# Shaping a minibinder for a TfoX/Sxy family protein

The target is a bacterial TfoX/Sxy family protein, possibly a single domain of it. Its site spans strands and loops, mixing aromatic and aliphatic side chains with polar and charged ones.

Target sequence: MTTSSFVEFILDQLDGLPDVVSKRMFGGHGLYAGGVFIGIFADGLLYLKTDTTTRQPYIEAGMGPFQFQEKTLKNYYQVPVDVLEDTDTLKSWAQQSIKVAQAG

The starting minibinder, 78 residues long: QDADAEAREAAREFFDWYVVASRDGVDLDPDRLLAPLSPREYRYAEEFVLDYLRRHGPGDPAMRRLLRALRRRLRRNQ

Modelled complex:
Amino acid sequence: MTTSSFVEFILDQLDGLPDVVSKRMFGGHGLYAGGVFIGIFADGLLYLKTDTTTRQPYIEAGMGPFQFQEKTLKNYYQVPVDVLEDTDTLKSWAQQSIKVAQAG
Amino acid sequence: QDADAEAREAAREFFDWYVVASRDGVDLDPDRLLAPLSPREYRYAEEFVLDYLRRHGPGDPAMRRLLRALRRRLRRNQ
């Protein structure tokens, strides 16, 4: 699956969330919803914005934070493949990310 | 025309990423990030940094660091 195809697949899964768009970003794509930045597409993976109240399910799934140029973006955690394939769960996690981004 | 729009978009892509990382507390090295960009892209990125500082206050250390790096490159490419 190409990077463009993966991004389009995720955007289709998130149909129904407010103003969902992806934008090219340095080294990948950014995911926006409700006018706020909520996620990162990089290397065929999706990372969603988290905080201490929303992060635990990602950690329990064995997922880790986004790394860029030897630095850790501590608030962006990888979405596991079983969630990427579960539209209802993915939407729920993305809605939580919107709330996290709006609060911060 | 298309080249200018592409340069503005590339600068926006870079700037938005720099903002995202900065807000996550990551101190990215702007000289490393700016190296692959062109002088036209530097001019747009400077415009975006100045607008950000105007809207959010002049004291943001990450944005001031980026601004200094952009101005060094704009002087060298003039």

Every structure and outcome here is computed, and none comes from an experiment.

At the start, the binder's first helix lays W17 against target F26, I40, F66, F68 and L73, with binder E13, V20 and D24 along the same face. The second helix and its flanking loops add further contacts. Each trial is compared with the baseline, the best design so far.

## Trial 1

Problem: What follows from E13->H/F14->K/L33->E, spread over the first two helices?

Solution: The calculation disfavors it. Binder H13 trades target M25 for K23 and a hydrogen bond to the R24 backbone, while binder K14 still only grazes target F26. Binder E33 abandons target F26 and F68, plausibly because a charge suits those rings poorly.

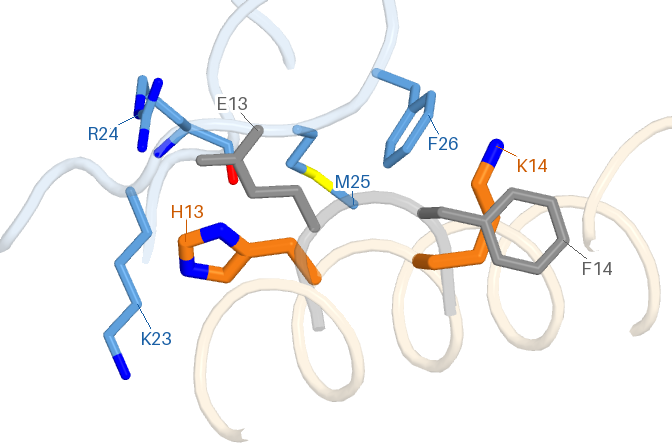
E13->H and F14->K, with old side chains in gray and new ones in orange, beside target K23, R24, M25 and F26 in blue. The close-ups each come from a single predicted structure, whose polar contacts are dashed; the text follows the consensus of the predictions, so the two can differ.

## Trial 2

Problem: How does D16->Y/P36->L, in the first helix and a loop, fare?

Solution: It is predicted to impair binding severely. In the baseline, binder D16 brushes target M25 and Y32, and binder P36 rests on target F26. The variant cannot be placed reliably, so no new contacts explain the loss.

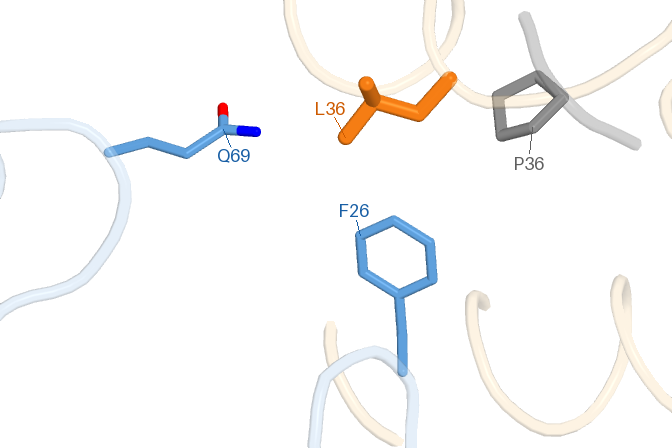
P36->L beside target F26 and Q69.

## Trial 3

Problem: What about E13->Y/R32->F/L33->M, which turns two charged helical residues aromatic?

Solution: The calculation strongly disfavors it and finds no dependable binding arrangement. Phenylalanine cannot reproduce the salt bridge from binder R32 to target E70. That may contribute, although the other swaps also replace side chains that touch target R24, M25, F26 and F68.

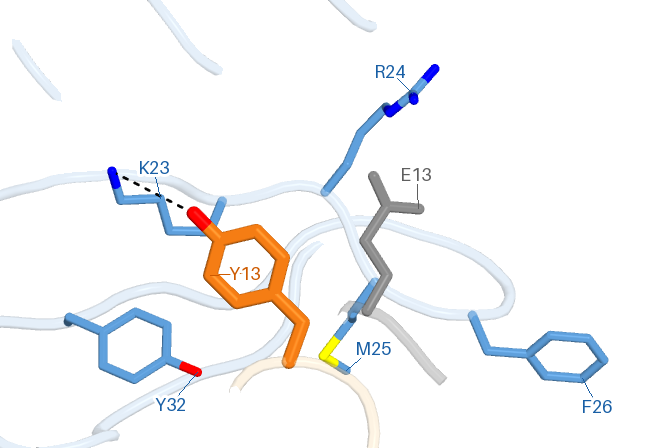
E13->Y near target R24, M25, F26 and Y32.

## Trial 4

Problem: What happens when W17->F/V26->A shrinks side chains in the first helix and the following loop?

Solution: The modelled interface improves greatly, and both swaps enter the baseline. Binder F17 keeps target F26, F66 and F68, gives up I40 and L73, and gains M25. Binder A26 keeps target L73 but leaves K71.

Elsewhere, binder A21 reaches target L73, binder L28 reaches target K71, and a hydrogen bond joins the backbones of binder E13 and target F26. Less bulk may let the binder settle closer, though neither swap can be credited alone.

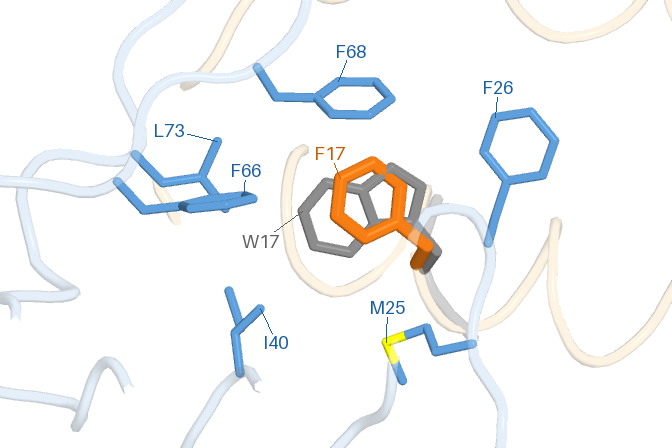
W17->F among target M25, F26, I40, F66, F68 and L73.

## Trial 5

Problem: What is the effect of D24->L/P36->R, at the end of the first helix and in a loop?

Solution: The pair is predicted to be very harmful, leaving the binder's placement uncertain. Binder P36 has no stable contact in this baseline, whereas binder D24 hydrogen-bonds to target K74 and N75. A leucine side chain cannot form hydrogen bonds, a likely cause.

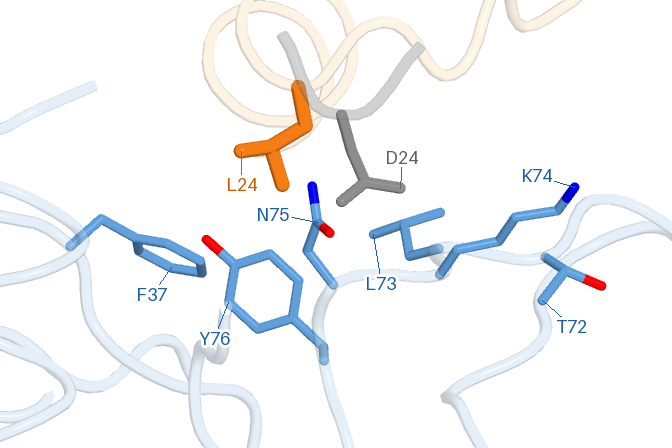
D24->L beside target L73, K74, N75 and Y76.

## Trial 6

Problem: How does F14->L/F17->W/G25->D, in the first helix and the loop after it, compare?

Solution: Predicted binding is essentially unchanged, and the baseline stays. Binder L14 engages target F26 more fully, and binder D25 forms a salt bridge with target K74. Binder W17 regains target I40 and L73, but the backbone hydrogen bond to target F26 disappears. Gains and losses may cancel.

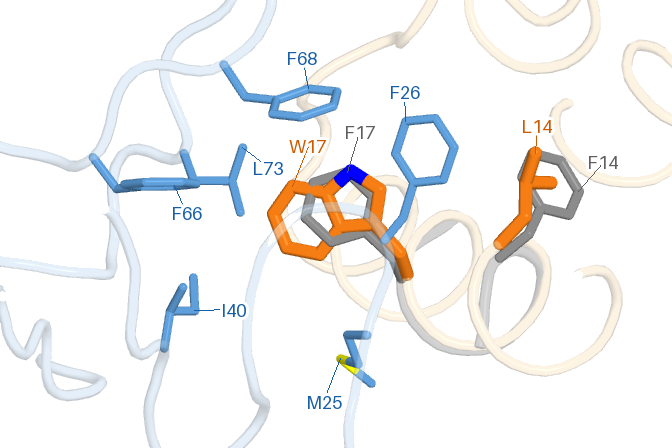
F17->W and F14->L near target F26, I40, F66, F68 and L73.

## Trial 7

Problem: What does D16->I/V20->F do by adding hydrophobic bulk to the first helix?

Solution: The modelled interface deteriorates sharply. Binder I16 stays marginal, while binder F20 adds target M25, I40 and L73 to valine's partners, F37 and Y76. Yet binder F17 loses target F66, and binder L28 loses target F68. The larger ring may gain its contacts by prying its neighbors away.

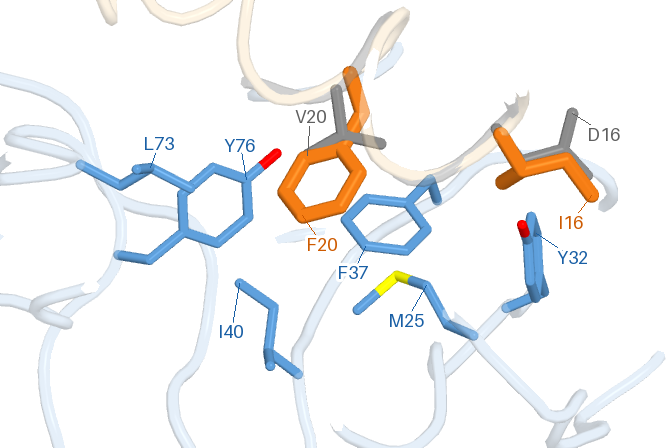
V20->F and D16->I near target M25, Y32, F37 and Y76.

## Trial 8

Problem: What comes of trimming two helical residues and a loop residue with F17->I/L33->A/P36->G?

Solution: It is heavily disfavored by the calculation, and no trustworthy complex emerges. Binder F17 and L33 both cover target F26 and F68 in the baseline, so shrinking them together probably strips too much from those rings.

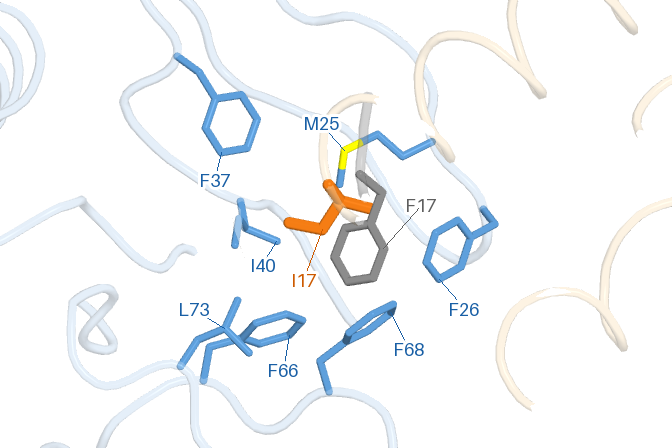
F17->I among target M25, F26, F66 and F68.

## Trial 9

Problem: Where does F14->V/V20->N, both in the first helix, lead?

Solution: Predicted binding is greatly impaired, with no reliable placement. Binder F14 only skims target F26 in the baseline, but binder V20 lies against target F37 and Y76. A polar amide is probably a poor match for that aromatic surface.

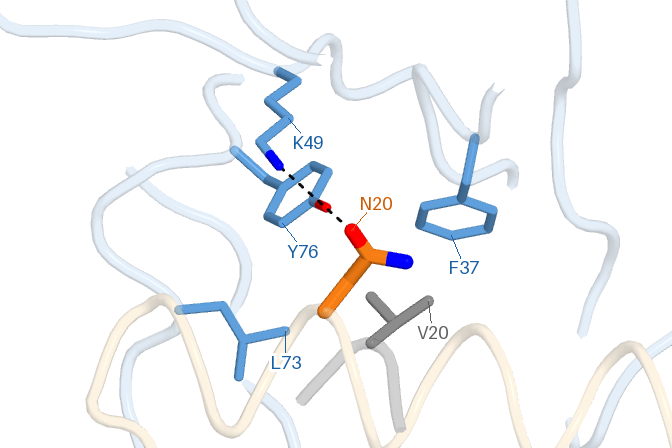
V20->N beside target F37, K49, L73 and Y76.

## Trial 10

Problem: How does the interface respond to F17->P/L28->I/L33->F, across the first two helices and their connecting loop?

Solution: The modelled interface deteriorates. Binder I28 keeps leucine's partners, but binder P17 loses target F66 and binder F33 loses target F26. Binder E13 also loses its backbone hydrogen bond, perhaps because proline distorts the helix one turn away.

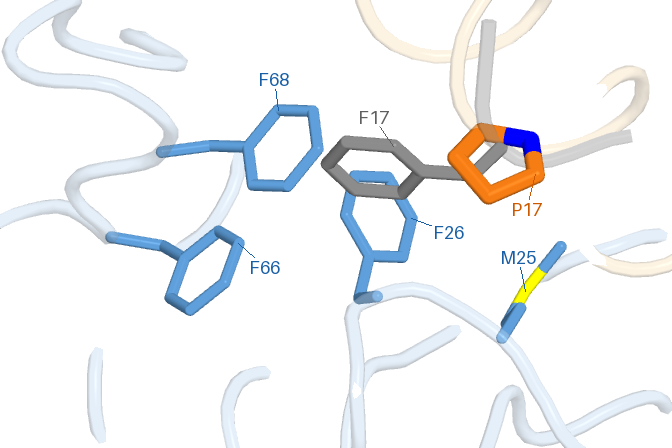
F17->P facing target M25, F26, F66 and F68.

## Trial 11

Problem: What results from D2->P/A10->R/F14->L, all in the first helix?

Solution: It is predicted to improve binding, and all three swaps join the baseline. Binder positions 2 and 10 make no lasting target contact before or after. Binder L14 sits against target F26, which phenylalanine only brushed. A better fit of the branched side chain is the likeliest explanation, though this swap is not isolated.

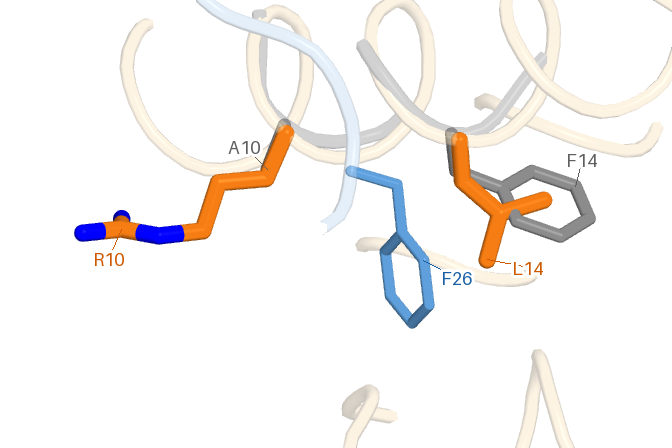
F14->L and A10->R, shown with target F26.

## Trial 12

Problem: What if E13->D/A21->L shortens one side chain of the first helix and enlarges another?

Solution: The calculation strongly disfavors the pair. Binder D13 still touches target R24 and M25 but loses the salt bridge to R24, probably for lack of reach. Binder L21 adds target Y76, while binder V20 loses that ring and binder F17 loses target F66. This suggests crowding that new polar contacts elsewhere cannot offset.

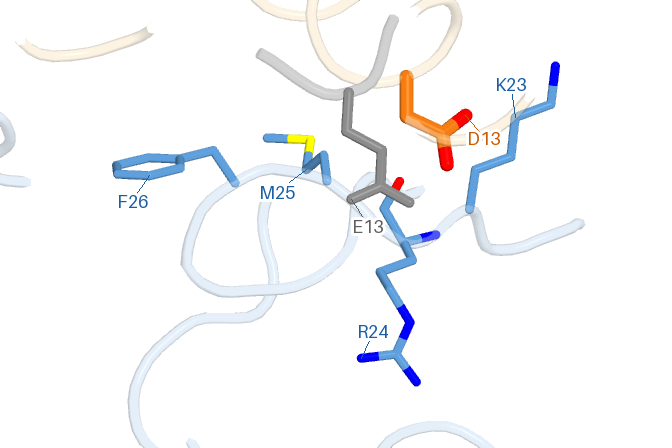
E13->D beside target K23, R24, M25 and F26.

## Trial 13

Problem: How does E9->Q/A26->L, in the first helix and the next loop, turn out?

Solution: The swaps are predicted to be very harmful. Binder position 9 remains at the fringe of target R24. Binder L26 touches target K71 as well as L73, but binder A21 and D24 both lose target L73, and D24 loses a hydrogen bond to target K74. Leucine may wedge this edge open.

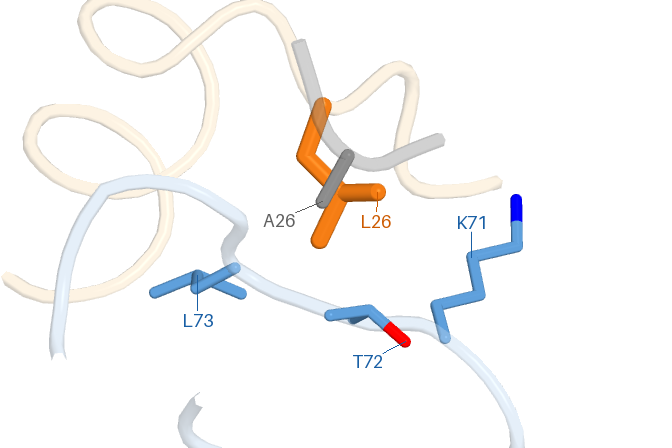
A26->L against target K71, T72 and L73.

## Trial 14

Problem: What does R65->A/R73->E, in the fourth helix, change?

Solution: It is predicted to be harmless but brings no gain, so the baseline stands. Neither binder position engages the target before or after, which probably explains why the shift in charge matters little.

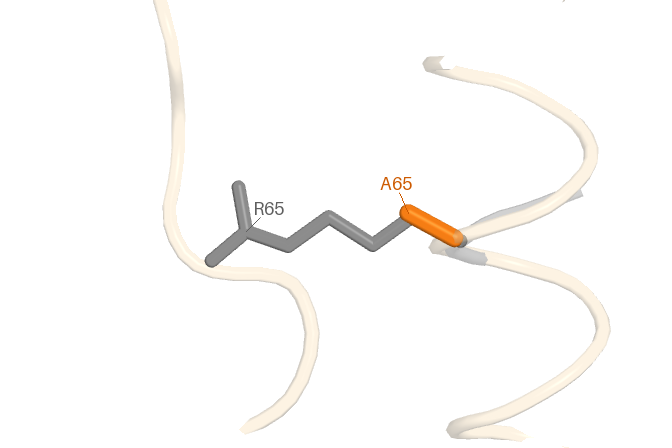
R65->A, with no target residue close enough to be drawn.

## Trial 15

Problem: What follows when L14->Y/F17->Y puts two tyrosines on the first helix?

Solution: The pair is predicted to impair binding. Binder Y14 keeps target F26, but binder Y17 loses target F66, and the binder's loop at A26 and L28 slips from target L73 and F68. The added hydroxyl at binder position 17 may sit badly among nonpolar side chains.

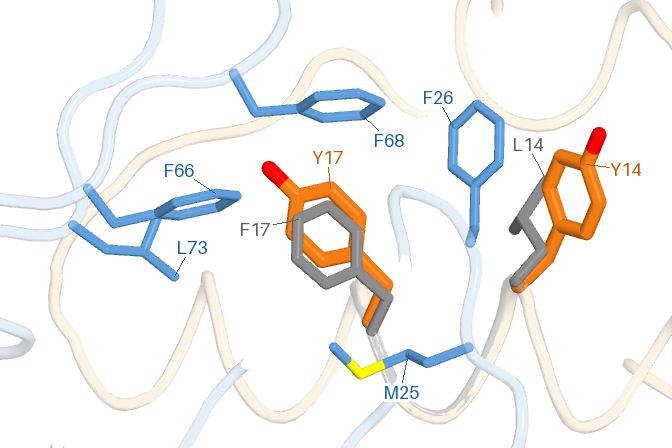
F17->Y and L14->Y near target M25, F26, F66 and F68.

## Trial 16

Problem: How does E9->Q/R32->K, in the first and second helices, compare?

Solution: The calculation is indifferent, and neither swap is kept. Binder K32 leaves target Q69 but preserves the salt bridge to E70, suggesting that the positive charge is what counts. Binder Q9 again only grazes target R24, and its tolerance here points to A26->L as the trouble in trial 13.

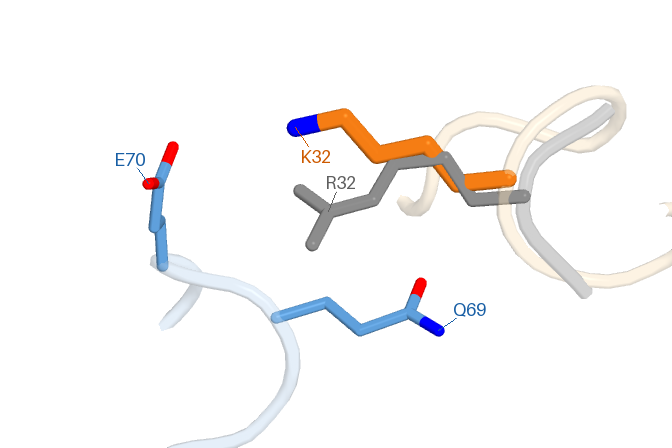
R32->K beside target Q69 and E70.

## Trial 17

Problem: What happens with F17->M/D24->T, both in the first helix?

Solution: The modelled interface deteriorates badly. Binder M17 keeps target M25 and F68 but loses F26 and F66. Binder T24 retains only target Y76, with none of aspartate's hydrogen bonds to K74 and N75. Either loss could account for the result.

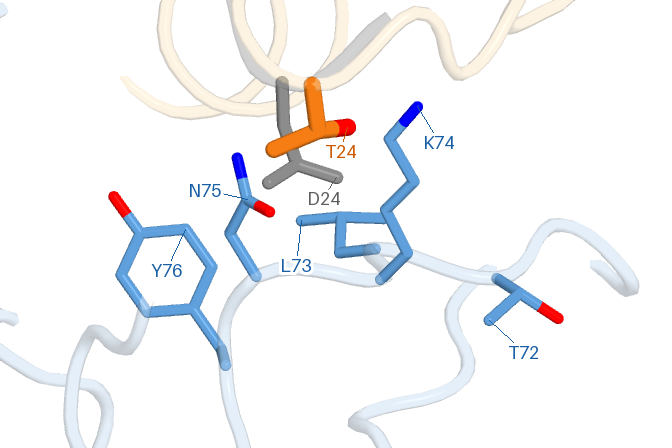
D24->T beside target L73, K74, N75 and Y76.

## The final design

The best design comes from trial 11 and carries D2->P/A10->R/F14->L/W17->F/V26->A. The calculation strongly favors it over the start and models its interface with confidence.

Final sequence: QPADAEARERARELFDFYVVASRDGADLDPDRLLAPLSPREYRYAEEFVLDYLRRHGPGDPAMRRLLRALRRRLRRNQ

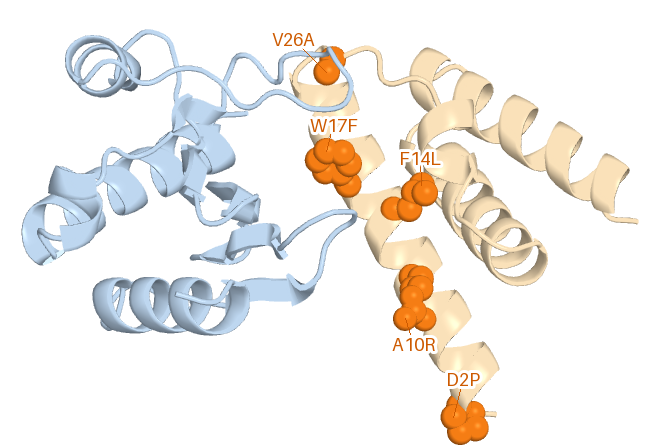
The whole final complex, with the target in pale blue, the binder in pale orange and the side chains that differ from the start as orange spheres.

## What this target wants

The predictions favor a closely fitted hydrophobic center. Binder F17 meets target M25, F26, F66 and F68, supported by leucines at binder positions 14, 28 and 33, while compact binder V20 covers target F37 and Y76. Small side chains, alanines at binder 21 and 26, appear to suit target L73.

Around that center, they favor glutamate at binder 13 for target R24, aspartate at binder 24 for hydrogen bonds to target K74 and N75, and arginine or lysine at binder 32 for target E70.

Because the swaps come in groups, these preferences are inferences. They argue against added bulk at binder 20, 21 and 26, polar groups or proline in the hydrophobic center, heavy trimming of that center, and loss of the aspartate at binder 24.